Substitutions in a minibinder against a Bacillales DUF4440 protein

The target was a DUF4440 domain-containing protein from Bacillales.

Target sequence: MNKPIIVFTLLFCCIFSSSAKGEATVSPEKVIKNYIVDLNDHQWENASSWWVKEHKKELLDFVADKENQNYKRGLLNIEEAKIVRWKELPYEYGKQFLPSHYIEKFTYPRVFYVGVNLKVHKQDKFFIDGGNYFLIVTVLEDGEWKIALTPHVPVMSIIRDGYSFGTEDEKTYEERRLKFYNTTID

Starting 64-residue minibinder: MGQFFLSKKQMKAVEDVLDHFAKTGKLDEKHLKKLTSLISHFSVPLSDGSDLYVDGDKVRVLPA

In silico complex, binder last:
């Protein structure tokens, strides 16, 4: 009786301390999934809330711009978006694809390799119809997981290094995207 | 795919770098200076499948 009570008290203190640090309301995986759902549903204010403070206002200003809306620029080019595959990469591997001076400003960066099935208004060098692949970086900001960066993914490097999903779609992605490389981004 | 809510001026600077590389296979130093003056962190694919990284005032290329 006495020993179990002491053990529970110590464990509770450890759990409480860990809970205070780890009690983000939404996991990084859920942040990413919710972000893609919000993009699919064109819920731009909700989508912006998944970003770090530095970029939240930039996203909102971008989507509110009438010229950006008219030309379907950037994220506004997305008609539909559905996650089809995702996995976390070891940070020591994924960090080589990140701007280190920017990422060093944040705590607990985690790198995700994500396959998204897109339907777009205009295929271009950045967005094509069908399978697209992204890196998405989450960080812990003010106790919540947030998106800090969505860097371009070097899919051929991911395949070579053994971190791919093992799909034929990945093998063709760069060729499919480069087909549209000379399309002007309005 | 990078952060696709860049301003028009920022995106123009990116496109100038990408278009020159597509034509010549080379990066133009004037384009790079303008790019890094407008964007502190960014990555995009080049036309040969390599990746261009902007990190502060530095640019690097990761081969495909």
């Amino acid at each position: 009786m006495n020993k179990p009570i002491i053990v529970f008290t110590l464990l509770f203190c450890c759990i409480f301390s860990s809970s205070a640090k780890g009690e983000a309301t939404v996991s990084p995986e859920k942040v990413i999934k919710n972000y893609i759902v919000d993009l699919n549903d064109h819920q731009w204010e909700n989508a912006s809330s998944w970003w770090v403070k530095e970029h939240k206002k930039e996203l909102l200003d971008f989507v509110a711009d009438k010229e950006n809306q008219n030309y379907k620029r950037g994220l506004l080019n997305i008609e539909e978006a559905k996650i089809v595959r995702w996995k976390e990469l070891p940070y020591e591997y994924g960090k080589q694809f990140l701007p280190s001076h920017y990422i060093e400003k944040f705590t607990y960066p985690r790198v995700f390799y994500v396959g998204v099935n897109l339907k777009v208004h205009k295929q271009d060098k950045f967005f094509i119809d069908g399978g697209n692949y992204f890196l998405i970086v989450t960080v812990l900001e003010d106790g919540e997981w947030k998106i800090a960066l969505t860097p371009h993914v070097p899919v051929m490097s991911i395949i070579r290094d053994g971190y791919s999903f093992g799909t034929e779609d990945e093998k063709t992605y760069e060729e499919r995207r480069l087909k549209f490389y000379n399309t002007t981004i309005d | 795919m990078g952060q696709f809510f860049l301003s028009k001026k920022q995106m123009k600077a990116v496109e100038d770098v990408l278009d020159h590389f597509a034509k010549t296979g080379k990066l133009d130093e004037k384009h790079l200076k303008k790019l890094t003056s407008l964007i502190s962190h960014f990555s995009v694919p080049l036309s040969d499948g390599s990746d261009l990284y902007v990190d502060g005032d530095k640019v690097r290329v990761l081969p495909a």

The target's site combined nonpolar patches (W51/L59/F62/L75, F97/L98/P99 and F126/F127) with the T150–P154 loop and charged residues including E58, E67, R73 and K125. All structures and outcomes here were computed, not measured. Each design was compared with the reference, the best design so far, initially the starting sequence.

1. Carrying M1I/S43R, the binder was predicted to attach far less firmly. Binder M1 had rested against target F127 and F134, whereas I1 only grazed T150. On the binder's first strand, R43 lay against target H152 without serine's hydrogen bond to its backbone. Either loss could have contributed.

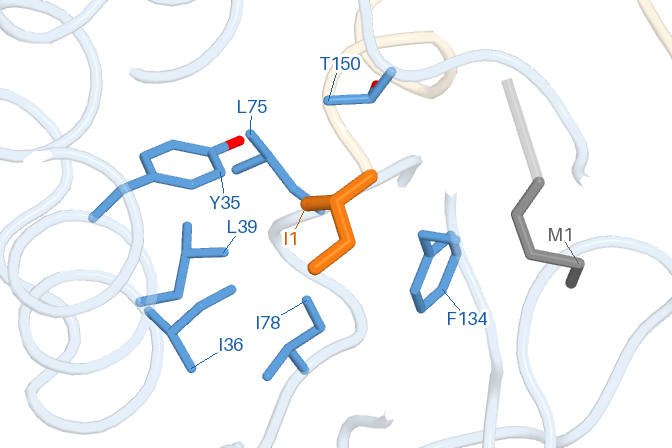
M1I near target F134 and T150, with the old side chain gray, the new one orange and target residues blue. Each close-up shows one of several predicted models, with close polar atoms joined by dashes; the text follows the consensus of the predictions, so the two can differ.

2. The K8N/H41L variant was expected to bind far less tightly than the reference. In the binder's first helix, N8 gave up the salt bridge to target E67. On the first strand, L41 still touched target H55 but lost histidine's hydrogen bond to it and its contacts with P99, Y102 and L149. The binder also shifted, suggesting that one or both original residues helped seat it.

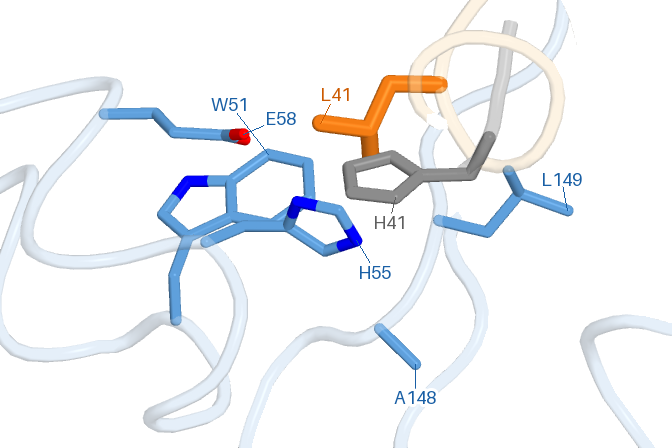
H41L near target W51, H55 and L149, with the old binder laid onto the new pose.

3. Once G2L was made, the modelled interaction was roughly preserved. In the binder's N-terminal loop, leucine traded glycine's backbone hydrogen bonds to target T150 for packing against T150 and P151, perhaps an even exchange. It was not kept.

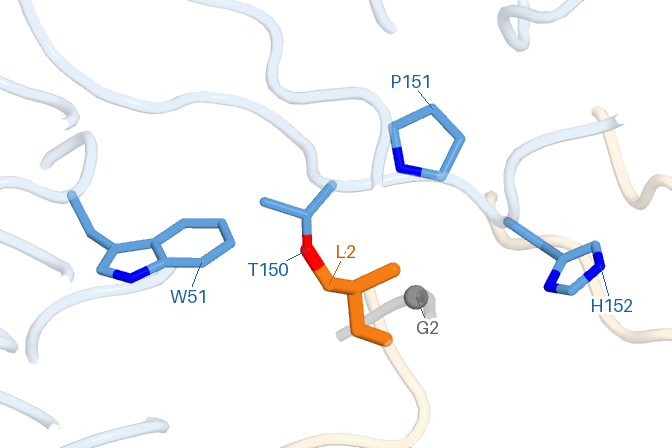
G2L beside target T150 and P151.

4. Variant L46F/D51L showed essentially no change in predicted affinity. Binder F46, like leucine, only brushed target L178 and Y181. On the second strand, L51 replaced a hydrogen bond to target H152 with nonpolar contact along H152, V153 and P154. The starting design remained the reference.

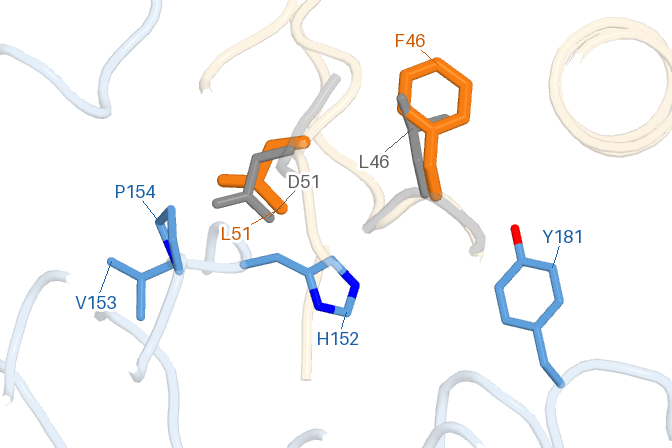
D51L and L46F with target H152, V153, P154 and Y181.

5. M1R/Y53V was classified as affinity-enhancing in the prediction. Binder R1 left methionine's contacts with target F127 and F134 to lie against H55 and form a salt bridge with E58. On the second strand, the smaller V53 met target P99, where tyrosine had met F97. Neither substitution could be credited alone, and the pair became the reference.

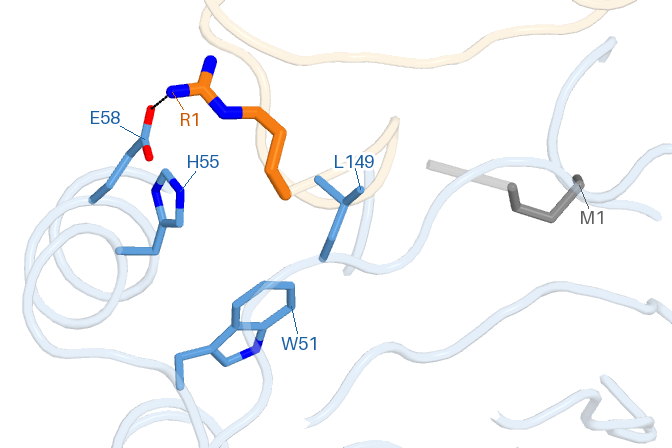
M1R near target H55 and E58, with the old binder laid onto the new pose.

6. K8Y/P45E hurt predicted binding severely. Binder K8 had paired with target E67, while P45 had nestled against H152 and R177 and hydrogen-bonded through its backbone to Y181. The variant could not be placed reliably, so disruption of these contacts was only a possible explanation.

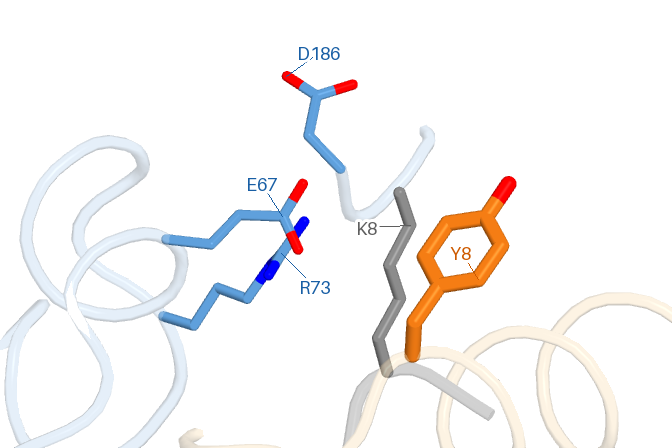
K8Y laid onto the earlier pose, near target E67 and R73.

7. With R1L/K8E, the binder was predicted to attach about as firmly as the reference, which was retained. L1 lost the salt bridge to target E58. E8 gave up target E67 but paired with R73, previously a like-charged neighbour of lysine. Relief of that repulsion may have offset the losses.

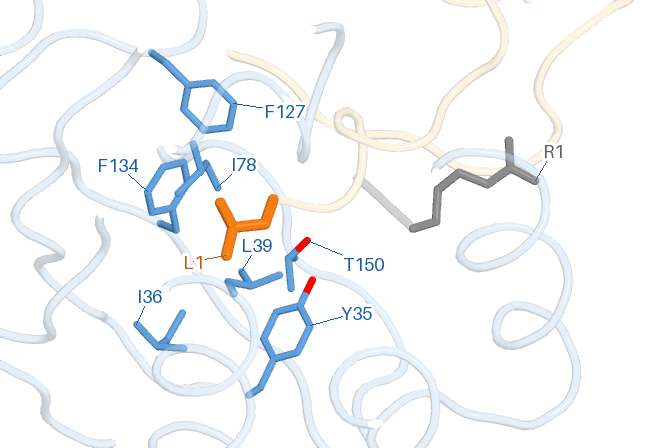
R1L near target F127, F134 and T150, with the old binder laid onto the new pose.

8. The L18Q variant was expected to bind less tightly than the reference. From the first helix, L18 had leaned on target K125, F126 and Y181. Glutamine hydrogen-bonded to K125 but lost F126, while binder E15 lost its salt bridge to K125 and binder P45 its hydrogen bond to Y181. The new bond apparently did not compensate in this background.

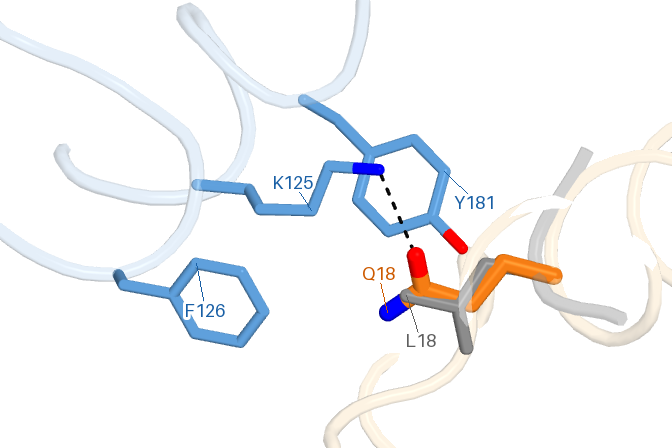
L18Q with target K125, F126 and Y181.

9. Once R1E/L46F was made, the modelled interaction was greatly undermined. Binder E1 touched target W51 and T150 but could not pair with E58, and F46 remained peripheral. Since L46F had been tolerated alongside D51L, a negative charge at position 1 was the likelier cause, though it was not isolated.

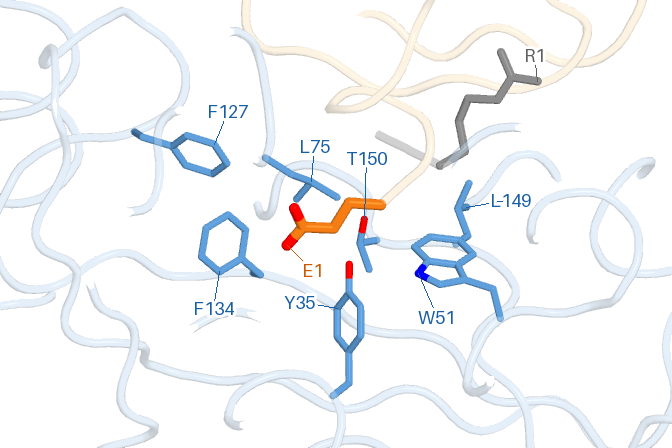
R1E near target W51, L149 and T150.

10. Variant E15D/L46E showed a large loss in predicted affinity. Binder E15 had reached from the first helix to target K125 and I185. Aspartate shortened that reach, while E46 put a charge in place of a nonpolar strand residue. No dependable binding geometry emerged, leaving the cause uncertain.

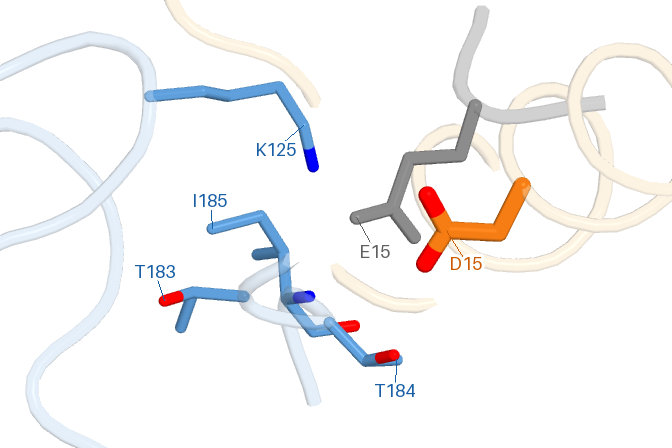
E15D laid onto the earlier pose, near target K125 and I185.

11. D51V was computed to be affinity-enhancing. Valine gave up aspartate's hydrogen bond to target H152, kept contact with H152 and P154, and added V153. Binder Q3 now hydrogen-bonded to H152. A compact nonpolar residue plausibly covered this loop without the cost of stripping water from a charge. M1R/D51V/Y53V became the reference.

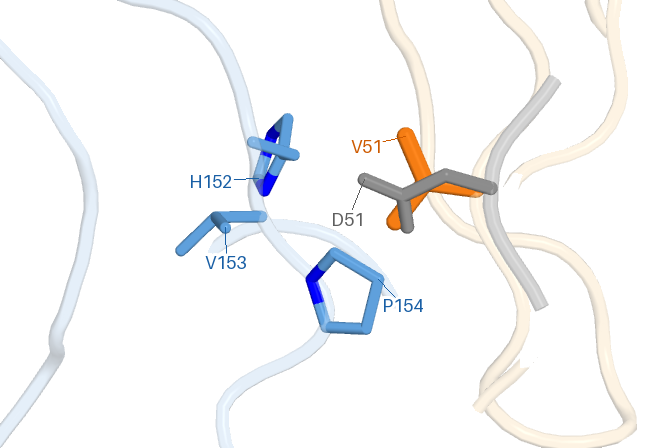
D51V beside target H152, V153 and P154.

12. D55Q left predicted binding about unchanged and was not kept. On the second strand, D55 had hydrogen-bonded to target S100 and the backbone of S100–Y102, whereas glutamine only touched P99. New backbone hydrogen bonds from binder S40 and G56 to target H101 may have compensated.

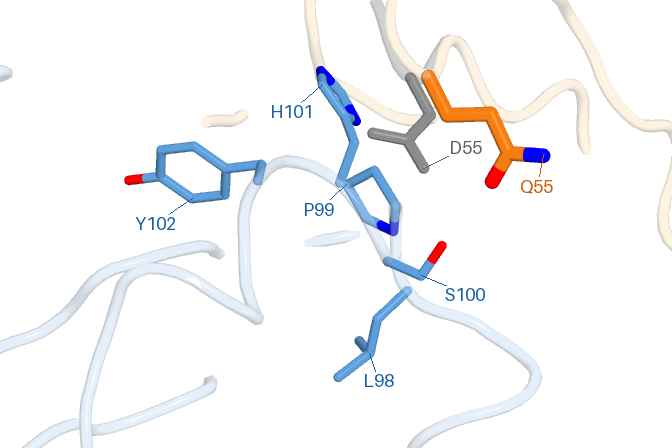
D55Q beside target P99, S100, H101 and Y102.

13. Carrying R1N/M11R, the binder was predicted to attach with about equal firmness. N1 held target E58 by a hydrogen bond instead of a salt bridge. In the first helix, R11 kept methionine's contact with target F126 and paired with D124, but binder V44 and P45 lost F126. These changes seemed to cancel, and the reference stood.

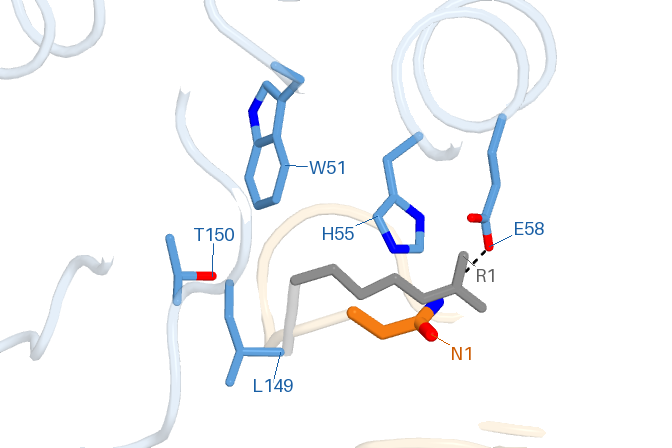
R1N near target H55, E58 and T150.

14. The G49Q variant was expected to bind less tightly than the reference. On the second strand, G49 had only skimmed target P154, E174 and L178, and glutamine found no stable partner. These direct contacts explained little; glycine may have allowed a backbone shape less accessible to glutamine.

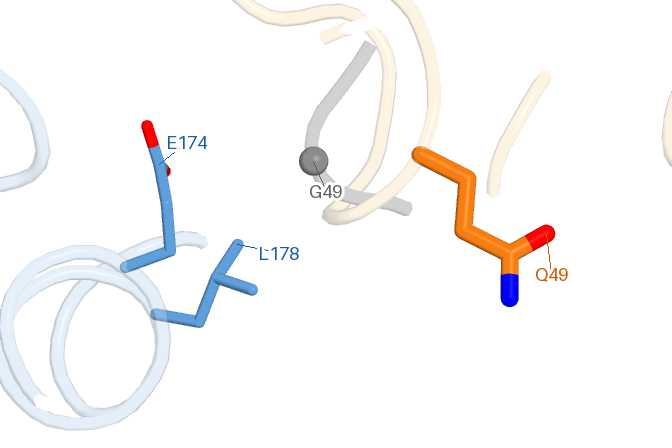
G49Q near target E174 and L178.

15. Once V51F was made, the modelled interaction stayed about as strong. The ring kept target H152 and P154 and reached F97 in place of V153, while binder S43 lost its hydrogen bond to H152. The extra bulk brought no evident benefit, and valine was retained.

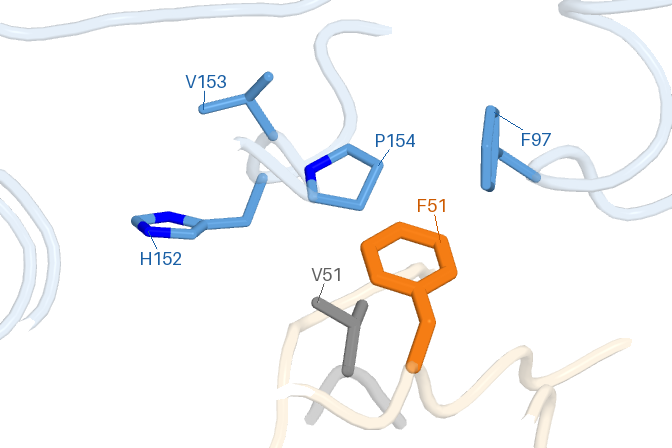
V51F with target F97, H152, V153 and P154.

16. Variant L18Q/V53L showed a gain in predicted affinity and became the reference. The longer L53 kept target P99 and added L98. This time Q18 preserved leucine's contacts with target K125, F126 and Y181, and binder D19 paired with K125. Because L18Q alone had fared worse, V53L was the likelier contributor, although the background now also included D51V.

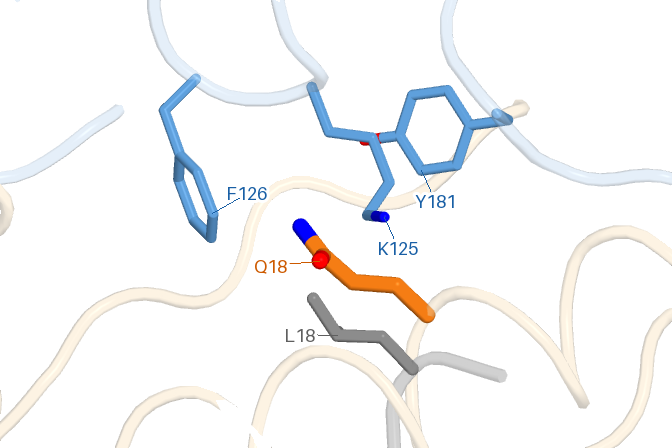
L18Q beside target K125, F126 and Y181.

The best design overall was design 16, M1R/L18Q/D51V/Y53L relative to the start. It ranked far above the starting binder, with a confidently predicted interface.

Final sequence: RGQFFLSKKQMKAVEDVQDHFAKTGKLDEKHLKKLTSLISHFSVPLSDGSVLLVDGDKVRVLPA

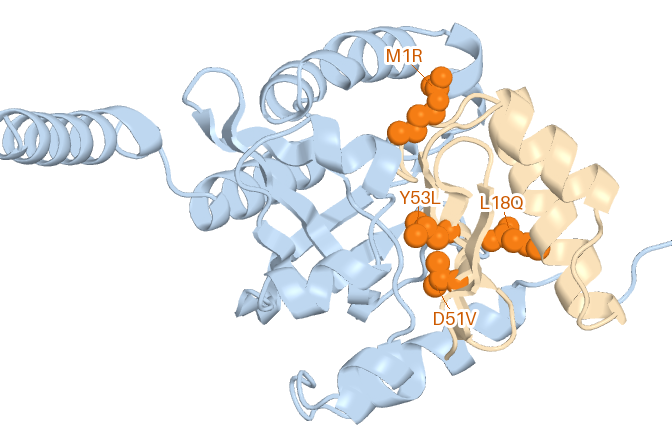
The final complex, with the target pale blue, the binder pale orange and side chains differing from the start as orange spheres.

The predictions favored nonpolar side chains on the binder's second strand: valine at 51 against target H152–P154, and leucine at 53 against L98 and P99. Binder F4 and F5, never varied, supplied aromatic contact around target L75/F127 and W51/F62, while binder M11, V14, Q18, F42 and P45 gathered around target F126. Polar contacts came from binder R1 to target E58, H41 to target H55, and D55 to target S100/H101, although some designs without R1 or D55 held level.

The predictions argued against glutamine at binder position 49, or at 18 as a lone substitution. They also favored keeping H41, S43, P45 and E15 and avoiding acidic residues at 1 and 46, though that evidence came only from paired substitutions.